Antibody variants against a bacterial KTSC domain-containing protein

The starting design is an antibody Fv set against a bacterial KTSC domain-containing protein, with its heavy chain over a strand surface and its light chain against neighbouring loops. All structures here are computed, as is every verdict on whether binding rises, falls or holds.

Target: MERYKNTGGNSGISFFETGTDYILVKFSDTARPYKYSYQKAGCCHVEKMKALARKGSGLNTYINQYVKDLYD

Starting design: VH: QVQLVQSGAEVKKPGASVKVSCKASGYTFTGYEINWVRQAPGQGLEWMGWIDLDSGDTNYAQKVQGRVTMTADTSTSTAYMDLRSLRSDDTAVYYCARESYDDVRKSWLGLDVWGQGTTVTVSS VL: DIVMTQTPLSLSVTPGQPASISCKSSQSLLESGGKSYLYWYLQKPGQPPQLLIYEASKRFSGVPDRFSGSGSGTDFTLKISRVEAEDVGIYYCMQGDQYPLTFGQGTKVEIK

Predicted structure:
Amino acid sequence: MERYKNTGGNSGISFFETGTDYILVKFSDTARPYKYSYQKAGCCHVEKMKALARKGSGLNTYINQYVKDLYD
Amino acid sequence: QVQLVQSGAEVKKPGASVKVSCKASGYTFTGYEINWVRQAPGQGLEWMGWIDLDSGDTNYAQKVQGRVTMTADTSTSTAYMDLRSLRSDDTAVYYCARESYDDVRKSWLGLDVWGQGTTVTVSS
Amino acid sequence: DIVMTQTPLSLSVTPGQPASISCKSSQSLLESGGKSYLYWYLQKPGQPPQLLIYEASKRFSGVPDRFSGSGSGTDFTLKISRVEAEDVGIYYCMQGDQYPLTFGQGTKVEIK
Repeated sequence: MERYKNTGGNSGISFFETGTDYILVKFSDTARPYKYSYQKAGCCHVEKMKALARKGSGLNTYINQYVKDLYD
Repeated sequence: QVQLVQSGAEVKKPGASVKVSCKASGYTFTGYEINWVRQAPGQGLEWMGWIDLDSGDTNYAQKVQGRVTMTADTSTSTAYMDLRSLRSDDTAVYYCARESYDDVRKSWLGLDVWGQGTTVTVSS
Repeated sequence: DIVMTQTPLSLSVTPGQPASISCKSSQSLLESGGKSYLYWYLQKPGQPPQLLIYEASKRFSGVPDRFSGSGSGTDFTLKISRVEAEDVGIYYCMQGDQYPLTFGQGTKVEIK
């Protein structure tokens, strides 16, 4: 997994990993990572999340606003 | 080789504080989270909390919230657990343990490497 | 908090015979992708716990193949196909799905 840079401050995300049709996110306050897949969250959300993860800001806000329970 | 080496045994009186160290070697210290787990004599394992070694973010078990502070010094690859206002039921062996992910197997390993433990005895 | 319940709490085994330990969680540890966040540890006398099985059924590096984990959701089993003297100690299951991380009470395995 890669470190989430957290350039925007205290975001609550520690790590992420991208695959072809998913993003895996490790939140700082959860014990295990959570997978957001094309099948559950949709490709548009997943690709936006990948972009935010690589940027290092806005990912947790996006998840809470748009995909909060859409993990595998 | 990956190791977590802890500070030596401590004997304390009720009301005192203890600071246990956990020195990491053989891996990139800031790439992992360090958890603290304790074991009272003759009893099971109790999770106390963790620290993110990169951000300094912490998460503490409710039972010790307000009495514990976890910190890290990246220049020495050392994590610390400071427990204040000690009571006799804080008598335990305190472990640090690394939480990690296996990139090859795409698997969450949980607590894969443990320190040797630090015995803390709280008695009058 | 997720409560982990192990049975039996103590087990006395003739060398070379199998052993089986049950662990039940108060909540499902299964994600929709099929993983269960259940872990098995062995604490040998005088030592820290060591990881045996991760994600319910996967053997950690260096763990002999006589150890196997199975189960899903709430019901899990650790089996030792032929118990050896070096397997003596206390076995713990742990759930890694939610904080706080919680452990079973432990199962003490002895050689008779």

Numbering is sequential along each chain. Heavy Asp52, Glu33 and Lys106 form salt bridges with target Arg3, Lys26 and Glu17, respectively. Heavy Tyr101 lies against target Met1, Glu17 and Leu24, and heavy Trp108 against target Lys26 and Pro33. Light Tyr37, Asp97 and Tyr99 hold the target loop from Asp29 to Arg32. This design is the first lead.

Mutant 1. Swap in heavy glycine 31 to serine, aspartate 52 to isoleucine, aspartate 54 to methionine and aspartate 57 to isoleucine, and the binder ends up far weaker in prediction. No reliable pose emerges. Isoleucine cannot reproduce heavy Asp52's salt bridge to target Arg3 or hydrogen bond to target Ser14. That is a plausible cause, though the four replacements cannot be separated.

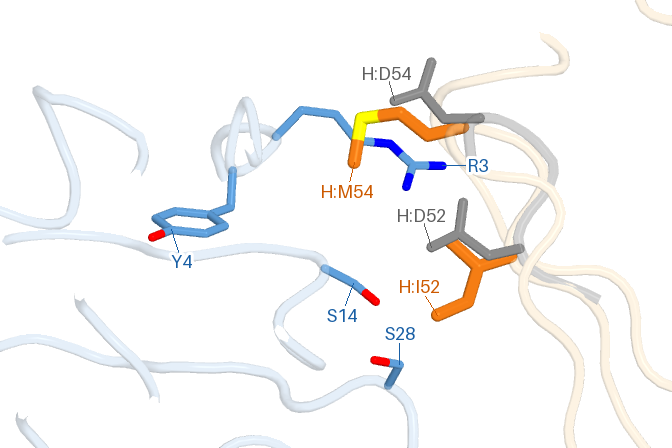
Heavy aspartate 52 to isoleucine and aspartate 54 to methionine near target Arg3 and Ser14, with old side chains gray, new ones orange and target residues blue. Here and below, any dashes link polar atoms that lie close in one sampled model; only those that persist from model to model count as bonds in the text.

Mutant 2. My read on light glycine 96 to aspartate is a large predicted loss in affinity. This CDR-L3 glycine only grazes target Ala31 and Arg32, and the mutant has no dependable pose. An acid near arginine looks attractive, but the loop may need glycine's small size or backbone freedom.

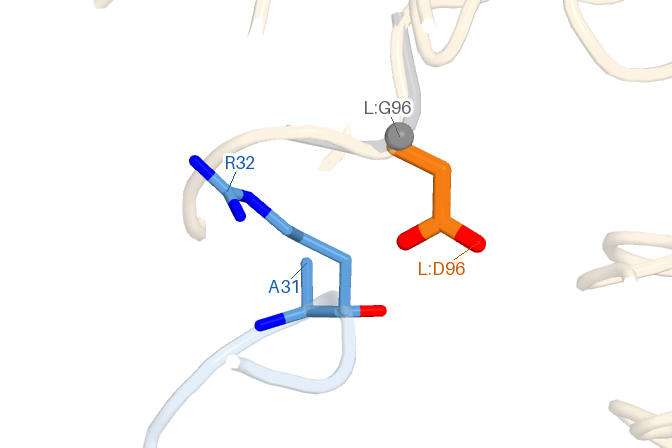
Light glycine 96 to aspartate beside target Ala31 and Arg32.

Mutant 3. According to the structural model, combining heavy glycine 31 to alanine and aspartate 103 to valine with light tyrosine 99 to glycine and leucine 101 to arginine sharply decreases binding. The placement becomes uncertain. The set removes both the light-chain ring covering target Asp29 to Ala31 and the heavy-chain acid bonded to target Met1's backbone, and either could matter.

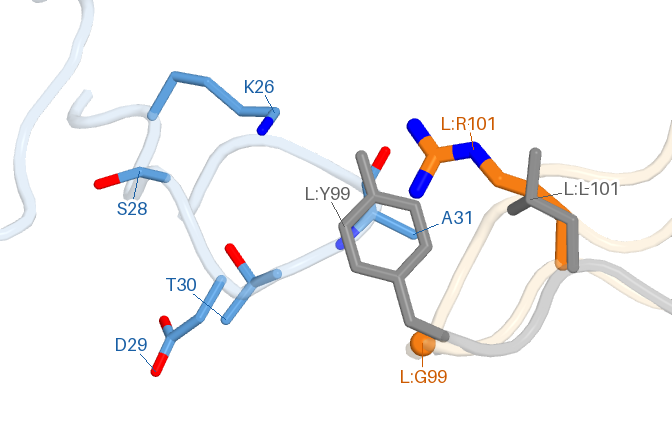
Light tyrosine 99 to glycine and leucine 101 to arginine near target Asp29, Thr30 and Ala31.

Mutant 4. Heavy glycine 31 to tyrosine leaves predicted binding flat against the current lead. Both residues merely brush target Arg3 and Phe15. This CDR-H1 position apparently has room for a ring but offers it little to grip, and glycine stays.

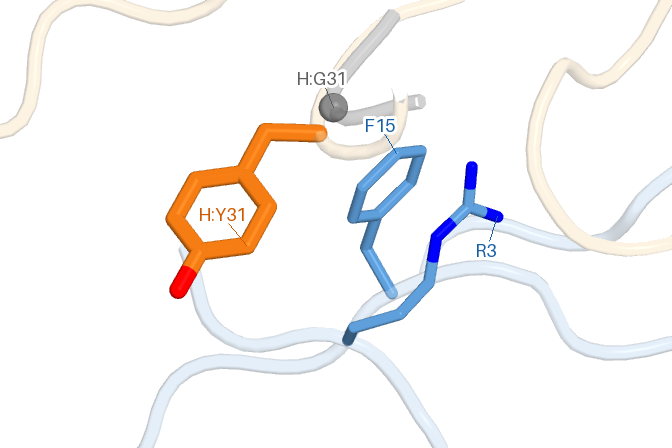
Heavy glycine 31 to tyrosine beside target Arg3 and Phe15.

Mutant 5. For the binder carrying heavy tyrosine 101 to aspartate, predicted association is disfavored relative to the current lead. The CDR-H3 tyrosine covers target Met1, Glu17 and Leu24 and hydrogen-bonds to Glu17. Aspartate has no trustworthy pose, perhaps because it gives up that nonpolar surface and brings an acid toward another acid.

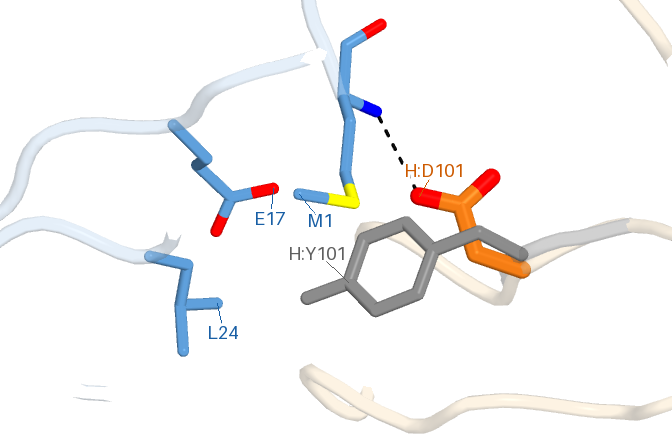
Heavy tyrosine 101 to aspartate near target Met1, Glu17 and Leu24.

Mutant 6. Heavy tyrosine 101 to arginine probably leaves the binder holding the target less tightly, as modelled. Arginine could in principle pair with target Glu17, yet no convincing pose appears. With both charges faring worse, ring packing on target Met1 and Leu24 seems the likelier requirement.

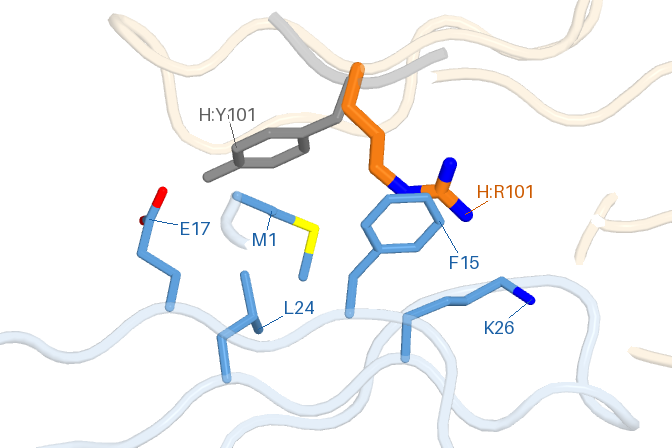
Heavy tyrosine 101 to arginine near target Met1, Glu17 and Leu24.

Mutant 7. Swap in heavy aspartate 103 to methionine and the expected result is a much weaker binder. The aspartate sits close to the like charge of target Glu17, but also hydrogen-bonds to target Met1's backbone. The mutant cannot be placed reliably, suggesting that this bond, or aspartate's role in shaping CDR-H3, outweighs any repulsion.

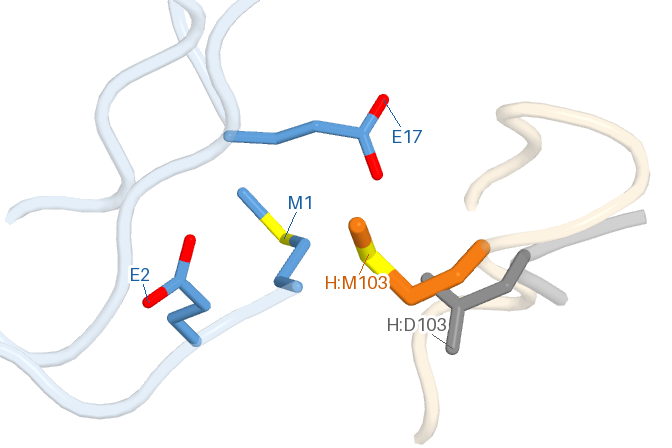
Heavy aspartate 103 to methionine near target Met1 and Glu17.

Mutant 8. I read heavy tyrosine 32 to isoleucine and lysine 106 to histidine, with light tyrosine 37 to lysine and aspartate 97 to asparagine, as a steep predicted drop in affinity. The pose is unresolved. The set removes the charges pairing with target Glu17 and Arg32, and puts a positive side chain where a ring lay against Arg32. Their separate costs are unknown.

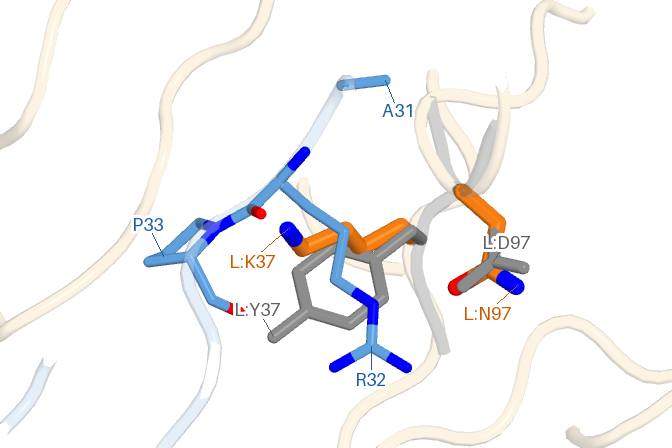
Light tyrosine 37 to lysine and aspartate 97 to asparagine near target Arg32 and Pro33.

Mutant 9. In the model, heavy aspartate 54 to glutamate and asparagine 59 to glutamine, with light aspartate 97 to tyrosine and tyrosine 99 to phenylalanine, decrease binding. Three replacements are conservative, while light Tyr97 gives up the acid paired with target Arg32. That makes it a suspect, but without a firm pose or a single replacement the cause stays open.

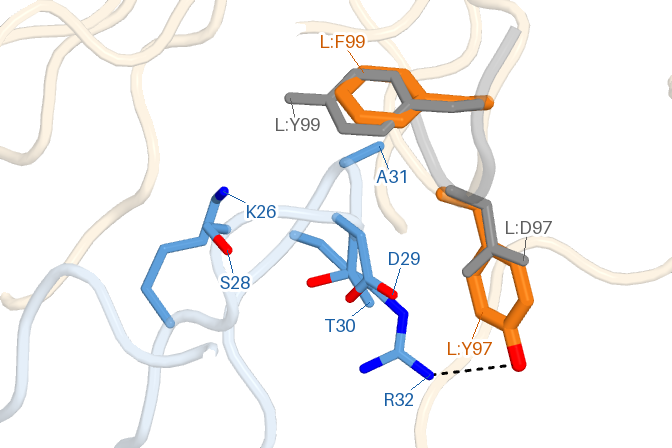
Light aspartate 97 to tyrosine and tyrosine 99 to phenylalanine near target Asp29 to Arg32.

Mutant 10. Heavy glutamate 33 to tyrosine with light glycine 33 to aspartate puts predicted binding up, and this mutant becomes the current lead. In CDR-H1, a salt bridge to target Lys26 gives way to a ring that rests on target Phe15 and hydrogen-bonds to target Ser14. Light residue 33 only skims target Asp72 before and after. Elsewhere, light Glu31 and Tyr37 gain packing on target Arg32 and Pro33, while heavy Thr30 and Asp52 each lose a hydrogen bond. The ring looks the likelier contributor, though it is not tested alone.

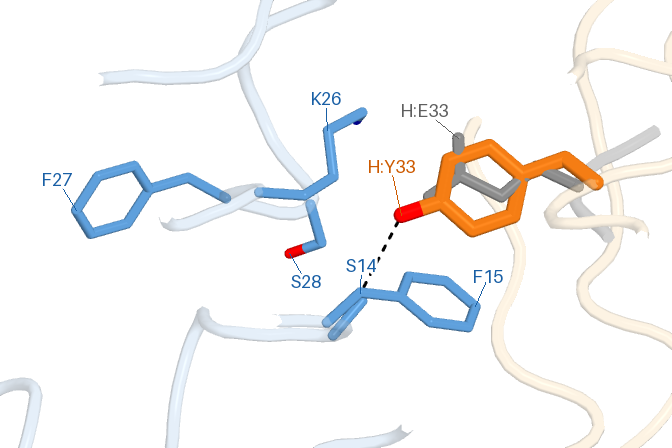
Heavy glutamate 33 to tyrosine near target Ser14, Phe15 and Lys26.

Mutant 11. With heavy tryptophan 108 to threonine and light tyrosine 99 to phenylalanine, computed association is strongly disfavored, and no settled pose remains. Threonine is probably too small to cover target Lys26 and Pro33 as tryptophan does. Phenylalanine keeps a ring for target Asp29 to Ala31, but its missing hydroxyl could also contribute.

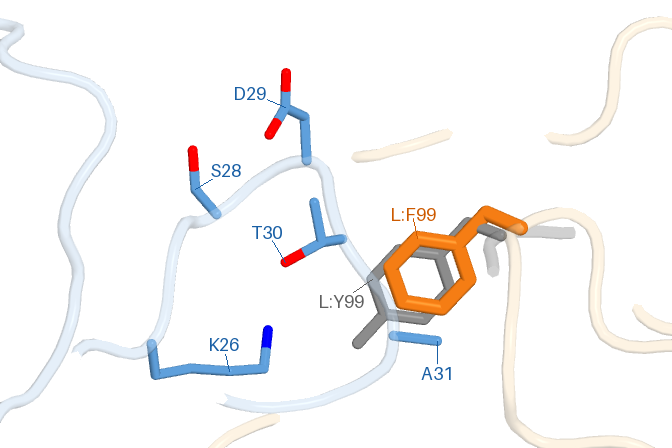
Light tyrosine 99 to phenylalanine near target Lys26 and Asp29 to Ala31.

Mutant 12. Heavy tyrosine 101 to phenylalanine probably tightens binding in the model, and is carried forward. The ring still covers target Met1, Glu17 and Leu24 without the hydrogen bond to Glu17. Heavy Trp108 now reaches target Phe15 and light Asp33 pairs with target Arg32, although light Ser32 and Tyr37 lose some packing. Together with mutants 5 and 6, this suggests the site values a nonpolar ring over a polar bond.

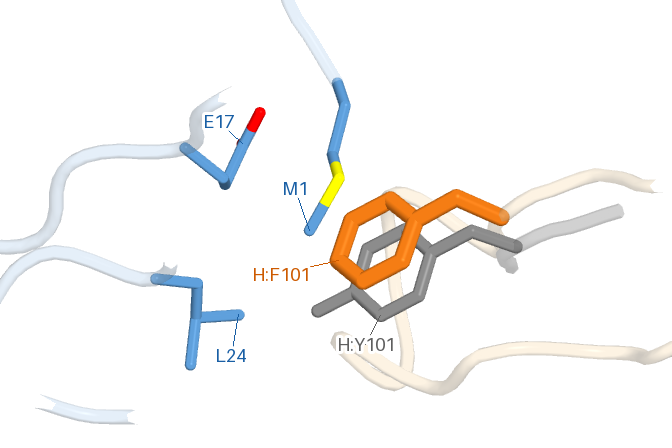
Heavy tyrosine 101 to phenylalanine against target Met1, Glu17 and Leu24.

Mutant 13. Swap light aspartate 33 back to glycine and the binder is predicted to be stronger, making it the current lead. The aspartate had a salt bridge to target Arg32, plus packing and a backbone hydrogen bond with target Asp72. Glycine hardly meets Asp72. Light Glu31 and Ser32 now pack there, although Glu31 loses Arg32 and Ser32 loses a hydrogen bond. The contacts do not readily explain the gain, though removing an acid beside Asp72 may help.

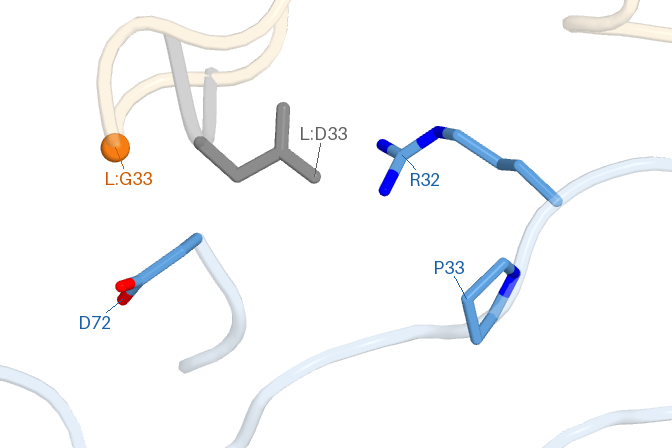
Light aspartate 33 to glycine near target Arg32 and Asp72.

Mutant 14. My read on heavy leucine 53 to proline, aspartate 54 to tyrosine and aspartate 57 to lysine, with light lysine 58 to asparagine, is a predicted gain in affinity. All four pass into the current lead. In CDR-H2, Tyr54 keeps the packing on target Arg3 without the salt bridge, and Lys57 reaches target Ser28 to pack and hydrogen-bond where aspartate had no steady contact. Heavy 53 and light 58 make no lasting target contact in either form. Light Gly96 and Asp97 gain backbone bonds to target Arg32, and heavy Trp108 bonds to target Ala31, while some heavy-chain contacts with target Met1 and Phe15 disappear. The credit belongs to the set.

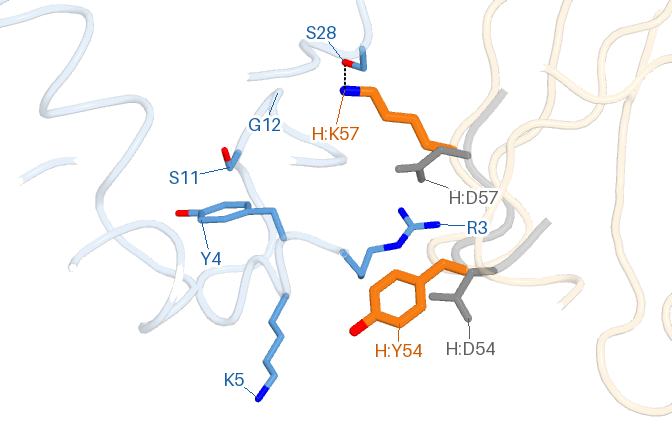
Heavy aspartate 54 to tyrosine and aspartate 57 to lysine near target Arg3 and Ser28.

Mutant 15. According to the structural model, heavy valine 104 to glutamate leaves binding essentially unaffected. Neither side chain keeps contact with the target, which probably explains the tolerance at this CDR-H3 position. Valine is retained.

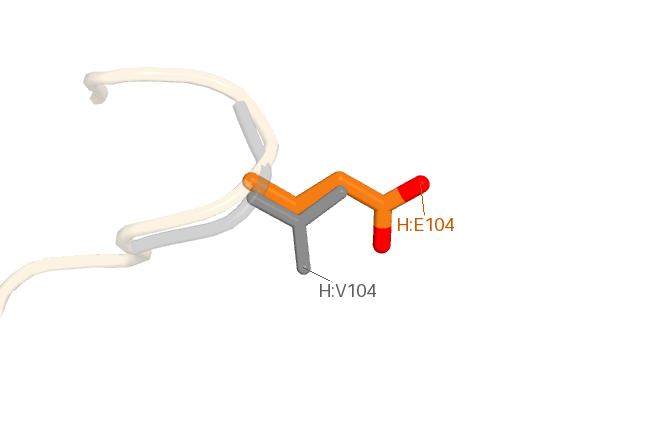
Heavy valine 104 to glutamate, with no target residue close enough to draw.

Mutant 14 is the best design overall, with a confidently modelled interface and far better predicted binding than the start. It carries heavy Tyr33, Pro53, Tyr54, Lys57 and Phe101, and light Asn58.

Final design: VH: QVQLVQSGAEVKKPGASVKVSCKASGYTFTGYYINWVRQAPGQGLEWMGWIDPYSGKTNYAQKVQGRVTMTADTSTSTAYMDLRSLRSDDTAVYYCARESFDDVRKSWLGLDVWGQGTTVTVSS VL: DIVMTQTPLSLSVTPGQPASISCKSSQSLLESGGKSYLYWYLQKPGQPPQLLIYEASNRFSGVPDRFSGSGSGTDFTLKISRVEAEDVGIYYCMQGDQYPLTFGQGTKVEIK

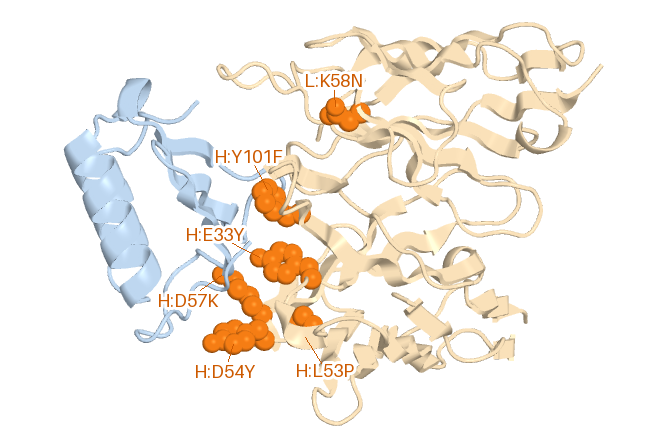
The final complex, with the target pale blue, the binder pale orange and side chains that differ from the start as orange spheres.

The predictions favor aromatic cover over the target's strands and adjoining loops. The clearest case is phenylalanine at heavy 101, against target Met1 and Leu24. The favored design also has heavy Tyr33 on target Ser14 and Phe15, heavy Trp108 on target Lys26 and Pro33, and light Tyr99 on target Asp29 to Ala31.

Around these rings, the favored design matches the target's charges, though these pairs are not tested singly. Heavy Asp52 meets target Arg3, heavy Glu99 meets target Lys26, heavy Lys106 meets target Glu17, and light Glu31 and Asp97 meet target Arg32. Heavy Tyr54 adds packing on target Arg3, and heavy Lys57 offers a long polar reach to target Ser28.

The predictions also favor keeping aspartate at heavy 103 and glycine at light 33 and 96. They argue against charge at heavy 101, and against adding an acid at either of those glycines simply because target Arg32 is near. Heavy 31 and 104 tolerate the single replacements tried, with no predicted benefit.